# Fitting a minibinder to YhcF

A phenylalanine stands out from a helix of YhcF, a GntR-family DNA-binding transcriptional regulator, at a site it shares with several acidic side chains and a stretch of loop. The binder is an 87-residue minibinder.

Target: MIDEGKPIFVQIAEQIEDDIIDGVYPAETQVPSTNEFAAFYRINPATAGKGVNLLVDDGILYKKRGIGMFVSDGARERLVAKRRDAFSDEYLRPLLAEAAKLGIGAEQLTRMIQTAADERPATPHIQTTPTASPSKGVSA

Starting binder: PPGETPAERAARIRPLMDRLEPSLEAVAAGPDEPESNPAKFFLTTLRNFQARDDPERFVASLRKKAENFKGLSEKVDRAVQAVLRSV

Co-folded model of the target and the binder:
């Protein structure tokens, strides 16, 4: 597993959430079985099951008895909204705090962000929506 | 590659995605659980991206997950690496 600061079953749940957000598991489609998750992440099935059950309890996944588990309608949108609500506290505030310690002002930080964004490989044309703000700086 | 449009890149990736499927199906149908379960995992992913015609996200997902397969199934790893080398 990738991060040792959280229980493994939480990390599994977060990986599945990432896949839902990234479009790997569309709404109303079946997800891999608990055994298939366990094999992929190299963990025991009980731990994979705990991770999957977090998502069932939160309504992100639902069970069809005797068939398997499926992504709930609206699950991606709920996960994206939750990640957006947390974005400032988890990413922006720490960035601004470190910039202040280093004497990086808002204008300089904005230029650094734009430069880094310009050096990133182009995002695949997976979503053609114009929701990205090309001139958006740190002062979000 | 420089100058490639998103549409041109998708058209280049789509046949690679389609060719991967029979390799994964052969491994998934086999009796060897250490190989068949990872192949079944990838088939679920591949088929979702085929149904949505979303080859760019498929490649991104494949790259993110490819390290998890190293050492588990040599057949699956070879098929995955062949796709990634072609992209």
């Amino acid at each position: 597993m990738i991060d040792e600061g959280k229980p493994i079953f939480v990390q599994i749940a977060e990986q599945i959430e990432d896949d839902i957000i990234d479009g790997v598991y569309p709404a109303e489609t079946q997800v891999p079985s608990t055994n298939e998750f366990a094999a992929f992440y190299r963990i025991n099935p009980a731990t994979a099951g705990k991770g999957v059950n977090l998502l069932v309890d939160d309504g992100i996944l639902y069970k069809k008895r005797g068939i398997g588990m499926f992504v709930s309608d609206g699950a991606r949108e709920r996960l994206v909204a939750k990640r957006r609500d947390a974005f400032s506290d988890e990413y922006l505030r720490p960035l601004l705090a470190e910039a202040a310690k280093l004497g990086i002002g808002a204008e300089q930080l904005t230029r650094m962000i734009q430069t880094a964004a310009d050096e990133r490989p182009a995002t695949p044309h997976i979503q053609t929506t114009p929701t990205a703000s090309p001139s958006k700086g740190v002062s979000a | 590659p420089p100058g490639e449009t998103p549409a041109e890149r998708a058209a280049r990736i789509r046949p690679l995605m389609d060719r991967l499927e029979p390799s994964l199906e052969a491994v998934a149908a086999g009796p060897d659980e250490p190989e068949s379960n990872p192949a079944k995992f990838f088939l679920t992913t591949l088929r979702n991206f085929q149904a949505r015609d979303d080859p760019e996200r498929f490649v991104a997902s494949l790259r993110k997950k490819a390290e998890n397969f190293k050492g588990l199934s040599e057949k699956v790893d070879r098929a995955v690496q062949a796709v990634l080398r072609s992209v």

Every structure and binding effect described here is computed rather than measured.

At the start, the binder's second helix lies against the target from Gly23 and Val24 to Pro32, Glu36 and that phenylalanine, Phe40. Its third helix meets target Asp18, Asp19, Asp22, Phe40 and Arg42. Each mutant is made from, and compared with, the template: the best design so far.

## 1. Arg57Gln+Asn68Ile

What does Arg57Gln+Asn68Ile do in the binder's third helix?

The pair is predicted to be harmful. In the template, Arg57 rests against target Ile126, while Asn68 touches target Phe40 and makes a backbone hydrogen bond to target Arg42. The mutant cannot be placed reliably on the target, and neither mutation can be blamed alone.

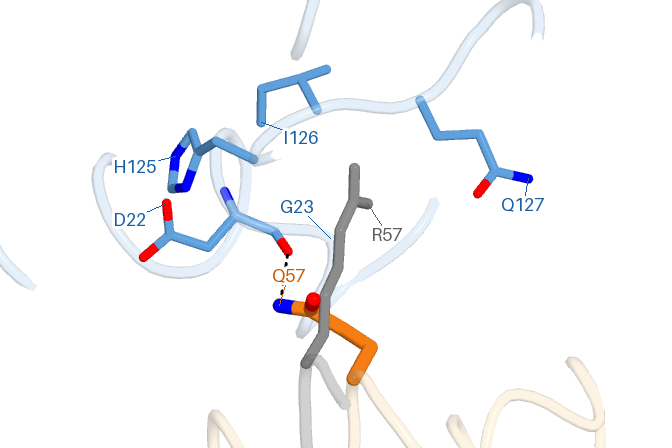
Arg57Gln near target Asp22, Gly23 and Ile126, with the old side chain gray, the new one orange and target residues blue. Throughout, dashed lines are the polar contacts of just the one model drawn; the description keeps to bonds found in a majority of the models.

## 2. Lys40Arg+Arg52Glu

How does the binder fare with Lys40Arg+Arg52Glu in its second helix?

This combination is predicted to be harmful. Binder Lys40 lies against target Glu36, and Arg52 hydrogen-bonds to the backbone of target Gly23. The mutant has no dependable binding geometry. Glutamate's inability to donate that bond may contribute, though its effect is not isolated.

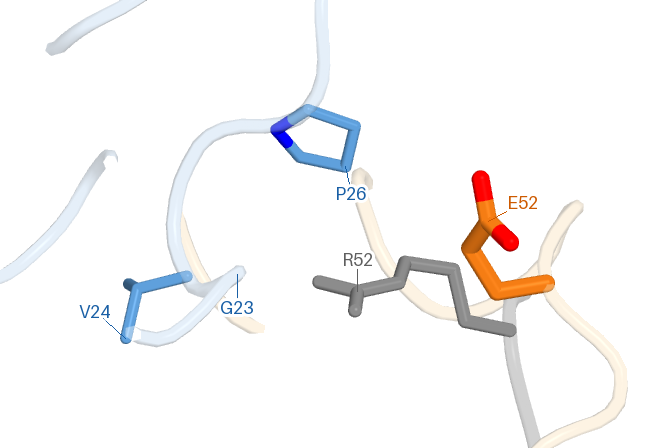
Arg52Glu beside target Gly23, Val24 and Pro26.

## 3. Asn68Met

What follows when Asn68Met replaces a binder amide with a flexible, nonpolar chain?

The prediction is that it is harmful. Asparagine sits against target Phe40 and Arg42, whereas methionine yields no convincing complex. A short, polar side chain may suit this spot better.

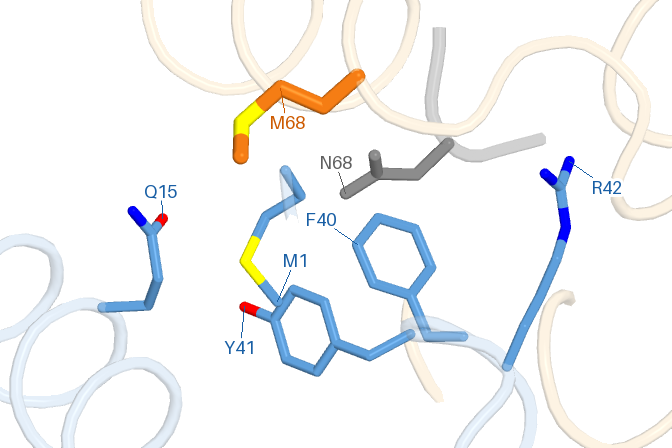
Asn68Met with target Gln15, Phe40, Tyr41 and Arg42.

## 4. Arg57Tyr

Does the aromatic ring of Arg57Tyr help or harm the binder?

It is predicted to be harmful. Tyrosine could in principle take over arginine's contact with target Ile126, but the mutant's placement is uncertain. Perhaps arginine's charge or reach matters near target Asp22.

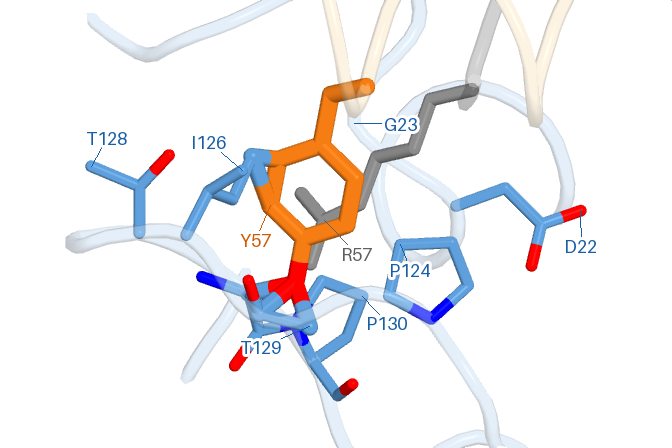
Arg57Tyr among target Asp22, Gly23, Pro124 and Ile126.

## 5. Glu56Lys

What is the effect of reversing a charge on the binder's third helix with Glu56Lys?

The reversal is predicted to be harmful. Glu56 only grazes target Pro124 and His125, yet the mutant has no reliable docked structure. Such faint contacts do not explain the result.

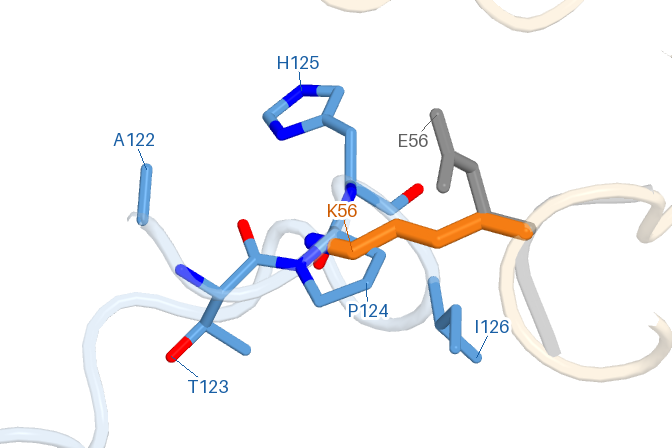
Glu56Lys, overlaid on the template's pose, near target Pro124, His125 and Ile126.

## 6. Phe49Lys

How does the binder's second helix take Phe49Lys?

Lysine here is predicted to be harmful. The template's ring covers target Val24, and the mutant's position cannot be established. A charged side chain is probably a poor partner for valine's nonpolar surface.

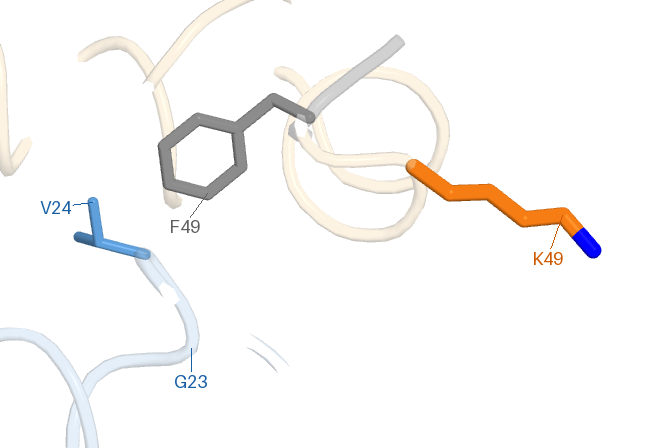
Phe49Lys, overlaid on the template's pose, beside target Gly23 and Val24.

## 7. Arg57Phe

What about Arg57Phe, which gives the binder a ring without tyrosine's hydroxyl?

This too is predicted to be harmful. No trustworthy arrangement replaces the one with arginine against target Ile126. Glutamine, tyrosine and phenylalanine all remove the positive charge, a plausible common cause, although glutamine comes with a second mutation.

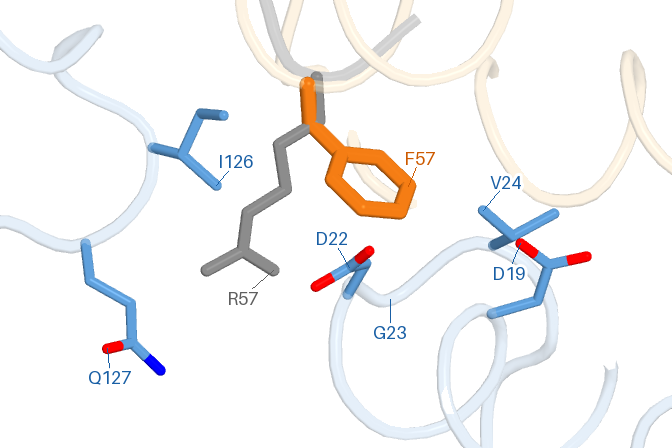
Arg57Phe, superimposed on the template's pose, with target Asp19, Asp22 and Ile126.

## 8. Asn48Val+Lys65Met

What happens when Asn48Val+Lys65Met makes the binder's face more hydrophobic?

Together they are predicted to be harmful. Asn48 hydrogen-bonds to the backbone of target Val24, and Lys65 forms a salt bridge with target Asp19. Neither new side chain can do the same, which may explain why the mutant docks unconvincingly, but their shares are unknown.

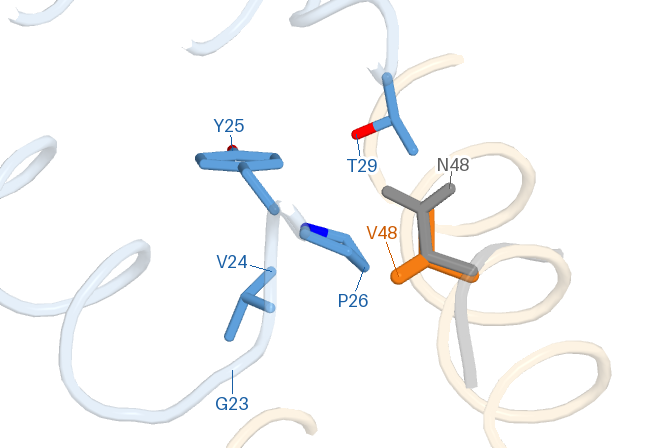
Asn48Val, overlaid on the template's pose, by target Val24, Tyr25 and Pro26.

## 9. Arg52Gln

How does Arg52Gln, shorter and uncharged, affect the binder's second helix?

It is predicted to be helpful, and this mutant becomes the template. Glutamine keeps the hydrogen bond to the backbone of target Gly23 and the contact with target Pro26, giving up only arginine's packing against Gly23. The position seems to need a hydrogen-bond donor more than a charge.

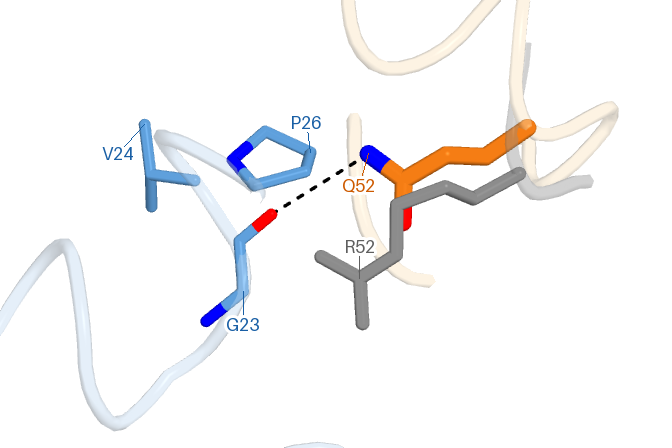
Arg52Gln beside target Gly23, Val24 and Pro26.

## 10. Asn68Ile

With Gln52 in the binder, what does Asn68Ile do alone?

It is predicted to be very harmful. The template's contacts with target Phe40 and Arg42 give way to an uncertain complex. Like methionine, isoleucine lacks a polar amide, and its branching close to the backbone may also sit badly in the helix.

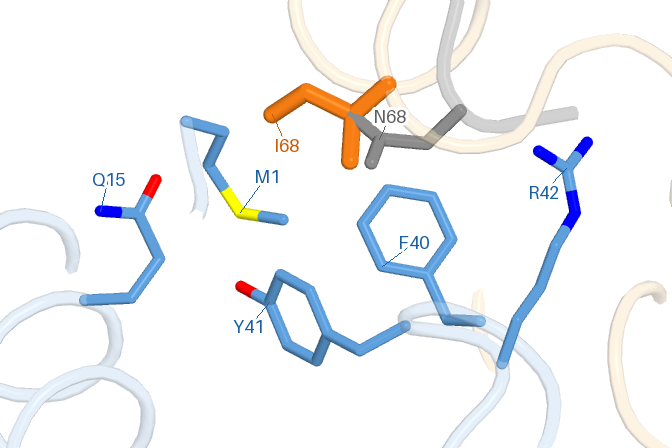
Asn68Ile, superimposed on the template's pose, near target Phe40, Tyr41 and Arg42.

## 11. Phe41Trp

What comes of enlarging a ring on the binder's second helix with Phe41Trp?

The larger ring is predicted to be harmful. Binder Phe41 nestles against target Pro32, Glu36, Phe37 and Phe40, of which tryptophan keeps only Pro32 and Phe40. The binder shifts, and its Pro38, Lys40 and Thr44 lose target Ala39, Glu36 and Pro32, respectively. Tryptophan appears too bulky for the space.

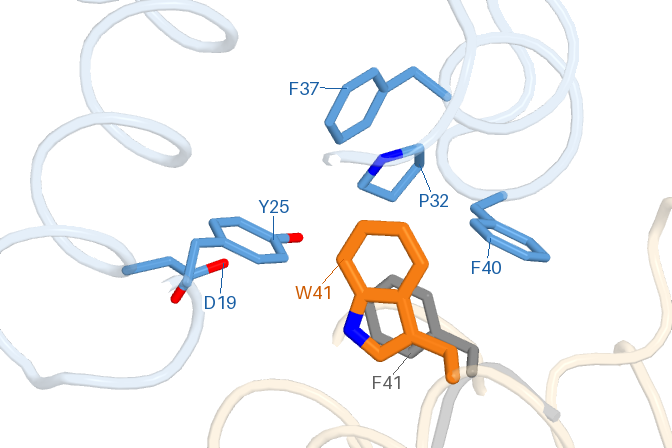
Phe41Trp, with the old binder overlaid on the new pose, among target Tyr25, Pro32, Phe37 and Phe40.

## 12. Lys40His+Gly71Glu

How does Lys40His+Gly71Glu, altering a binder helix and a loop, turn out?

The pair is predicted to be strongly harmful. Binder Lys40 leans on target Glu36, Gly71 just brushes target Arg42, and the mutant cannot be positioned with confidence. Losing lysine's charge or glycine's backbone freedom could be responsible.

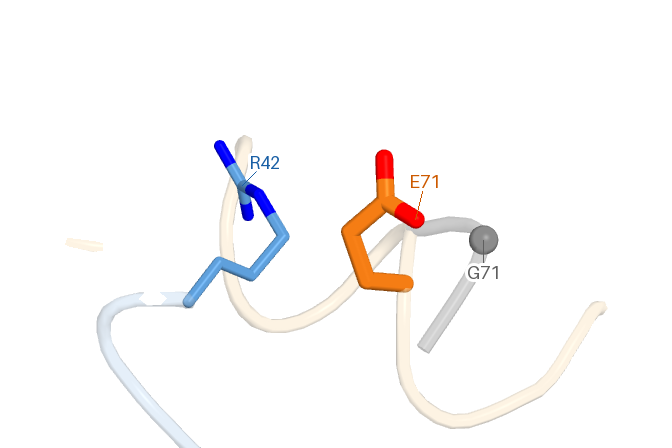
Gly71Glu next to target Arg42.

## 13. Phe41Val

What if Phe41Val puts a small, branched side chain in place of the binder's ring?

Valine is predicted to be very helpful and joins Gln52 in the template. It lets go of target Phe37 but still meets Pro32, Glu36 and Phe40. Binder Pro38 now reaches target Phe40, and binder Phe69 reaches target Arg42. Taken with the tryptophan result, this suggests that less bulk here lets neighboring residues settle onto the target.

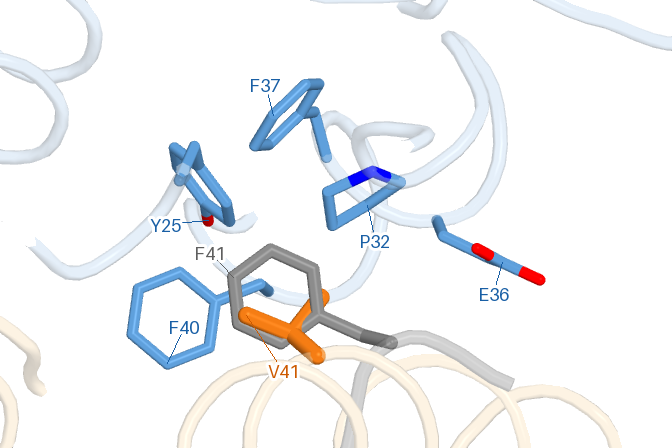
Phe41Val among target Pro32, Glu36, Phe37 and Phe40.

## 14. Asn68Arg+Gly71Glu

What results from adding opposite charges to the binder through Asn68Arg+Gly71Glu?

The combination is predicted to be severely harmful. In this template Asn68 only skims target Met1 and Gln15, whereas arginine hydrogen-bonds to target Gln15 and presses against Phe40 and Tyr41. Binder position 71, however, loses its backbone hydrogen bond to target Arg42. That loss may outweigh the gains, but the mutations are not separated. Added contacts do not guarantee better predicted binding.

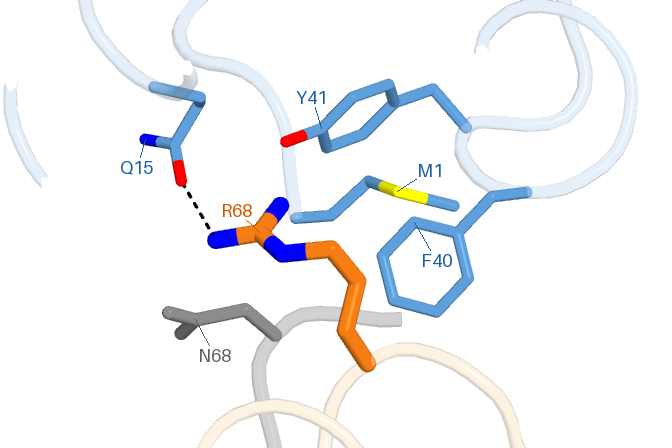
Asn68Arg with target Met1, Gln15, Phe40 and Tyr41.

## 15. Lys70Tyr

Does Lys70Tyr, in the loop after the binder's third helix, make a difference?

It is predicted to be harmful. Both side chains make only glancing contact with target Arg42, so the interface offers no clear reason.

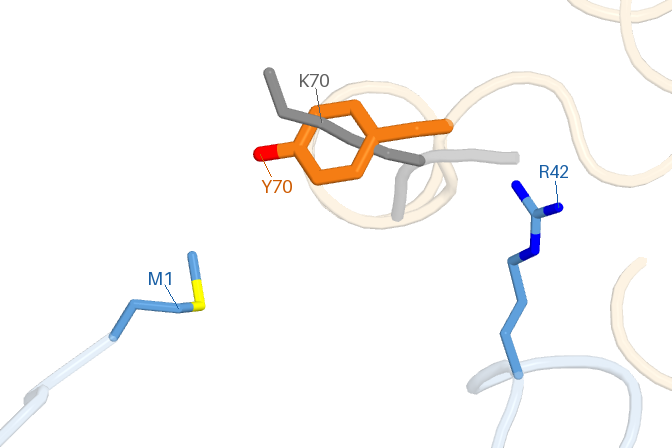
Lys70Tyr near target Met1 and Arg42.

## 16. Asn48Tyr+Phe49Thr

What happens when Asn48Tyr+Phe49Thr moves an aromatic ring one place along the binder's second helix?

The prediction is that this is highly harmful. Asn48 bonds to the backbone of target Val24, while Phe49 covers target Gly23 and Val24. No credible complex emerges for the mutant. This loop probably prefers a small amide beside a broad nonpolar surface, and the mutations remove both.

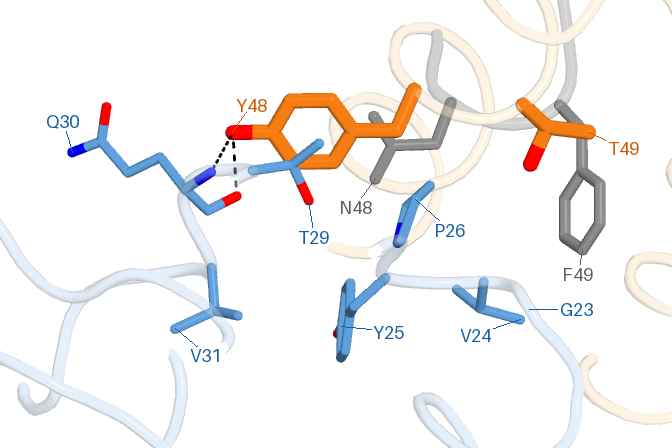
Asn48Tyr+Phe49Thr along target Gly23, Val24, Tyr25 and Pro26.

## 17. Pro38Leu+Phe69Ala

How does the binder respond to Pro38Leu+Phe69Ala, which adds bulk to its second helix and trims its third?

The pair is predicted to be helpful, and both mutations enter the template. Each position keeps hold of target Phe40, while Leu38 gives up target Ala39 and Ala69 gives up target Tyr41 and Arg42. Binder Asn37 gains contact with target Asn35, and binder Leu72 with target Arg42. Redistributing bulk around Phe40 may improve the fit, though neither mutation can be credited alone.

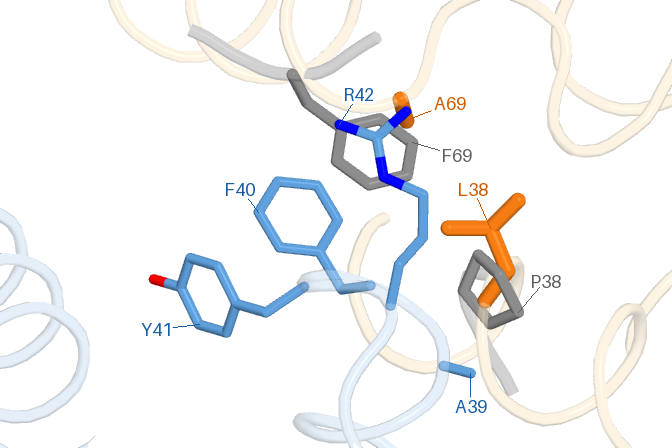
Pro38Leu+Phe69Ala around target Ala39, Phe40, Tyr41 and Arg42.

## 18. Gln52Tyr

What does Gln52Tyr do by exchanging a binder amide for a phenol?

The exchange is predicted to be harmful. Glutamine's hydrogen bond to the backbone of target Gly23 disappears, and tyrosine finds no consistent partner. Its rigid ring presumably cannot position a donor as glutamine or arginine can.

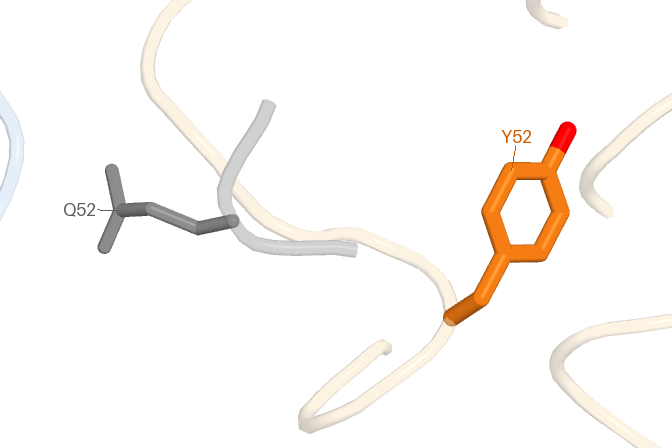
Gln52Tyr, with the old binder overlaid on the new pose and no target residue near enough to draw.

## What YhcF wants from a binder

The best design overall is mutant 17, which carries Pro38Leu+Phe41Val+Arg52Gln+Phe69Ala. It is predicted to be far better than the start, and its interface is modelled with confidence.

Final binder: PPGETPAERAARIRPLMDRLEPSLEAVAAGPDEPESNLAKVFLTTLRNFQAQDDPERFVASLRKKAENAKGLSEKVDRAVQAVLRSV

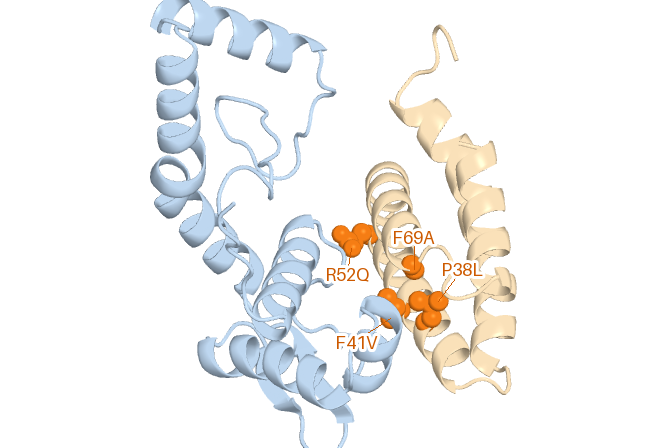
The final complex, with the target pale blue, the binder pale orange and side chains that differ from the start as orange spheres.

The predictions favor surrounding target Phe40 without crowding it. Binder Leu38, Val41, Phe42, Lys65, Asn68 and Ala69 all touch this residue. The clearest preference is for a small hydrophobic side chain at binder position 41, while Leu38 and Ala69 are supported only as a pair.

Along the target loop from Gly23 to Pro26, they favor neutral amides at binder positions 48 and 52 that hydrogen-bond to the backbone, with nonpolar Phe49 over target Val24. On the binder's third helix, they favor keeping Asn68, which in the final model hydrogen-bonds to the backbone of target Phe40, and Arg57, which bonds to the backbone of target Asp22 despite the like charge of target Arg76 nearby. Binder Lys40 remains against target Glu36 and Lys65 pairs with target Asp19, though neither is tested alone.

The predictions argue against tryptophan at binder position 41, lysine at 49, tyrosine at 52, aromatic rings at 57 and hydrophobic replacements at 68. They also disfavor Glu56Lys and Lys70Tyr, so a binder residue with little target contact is not necessarily free to change.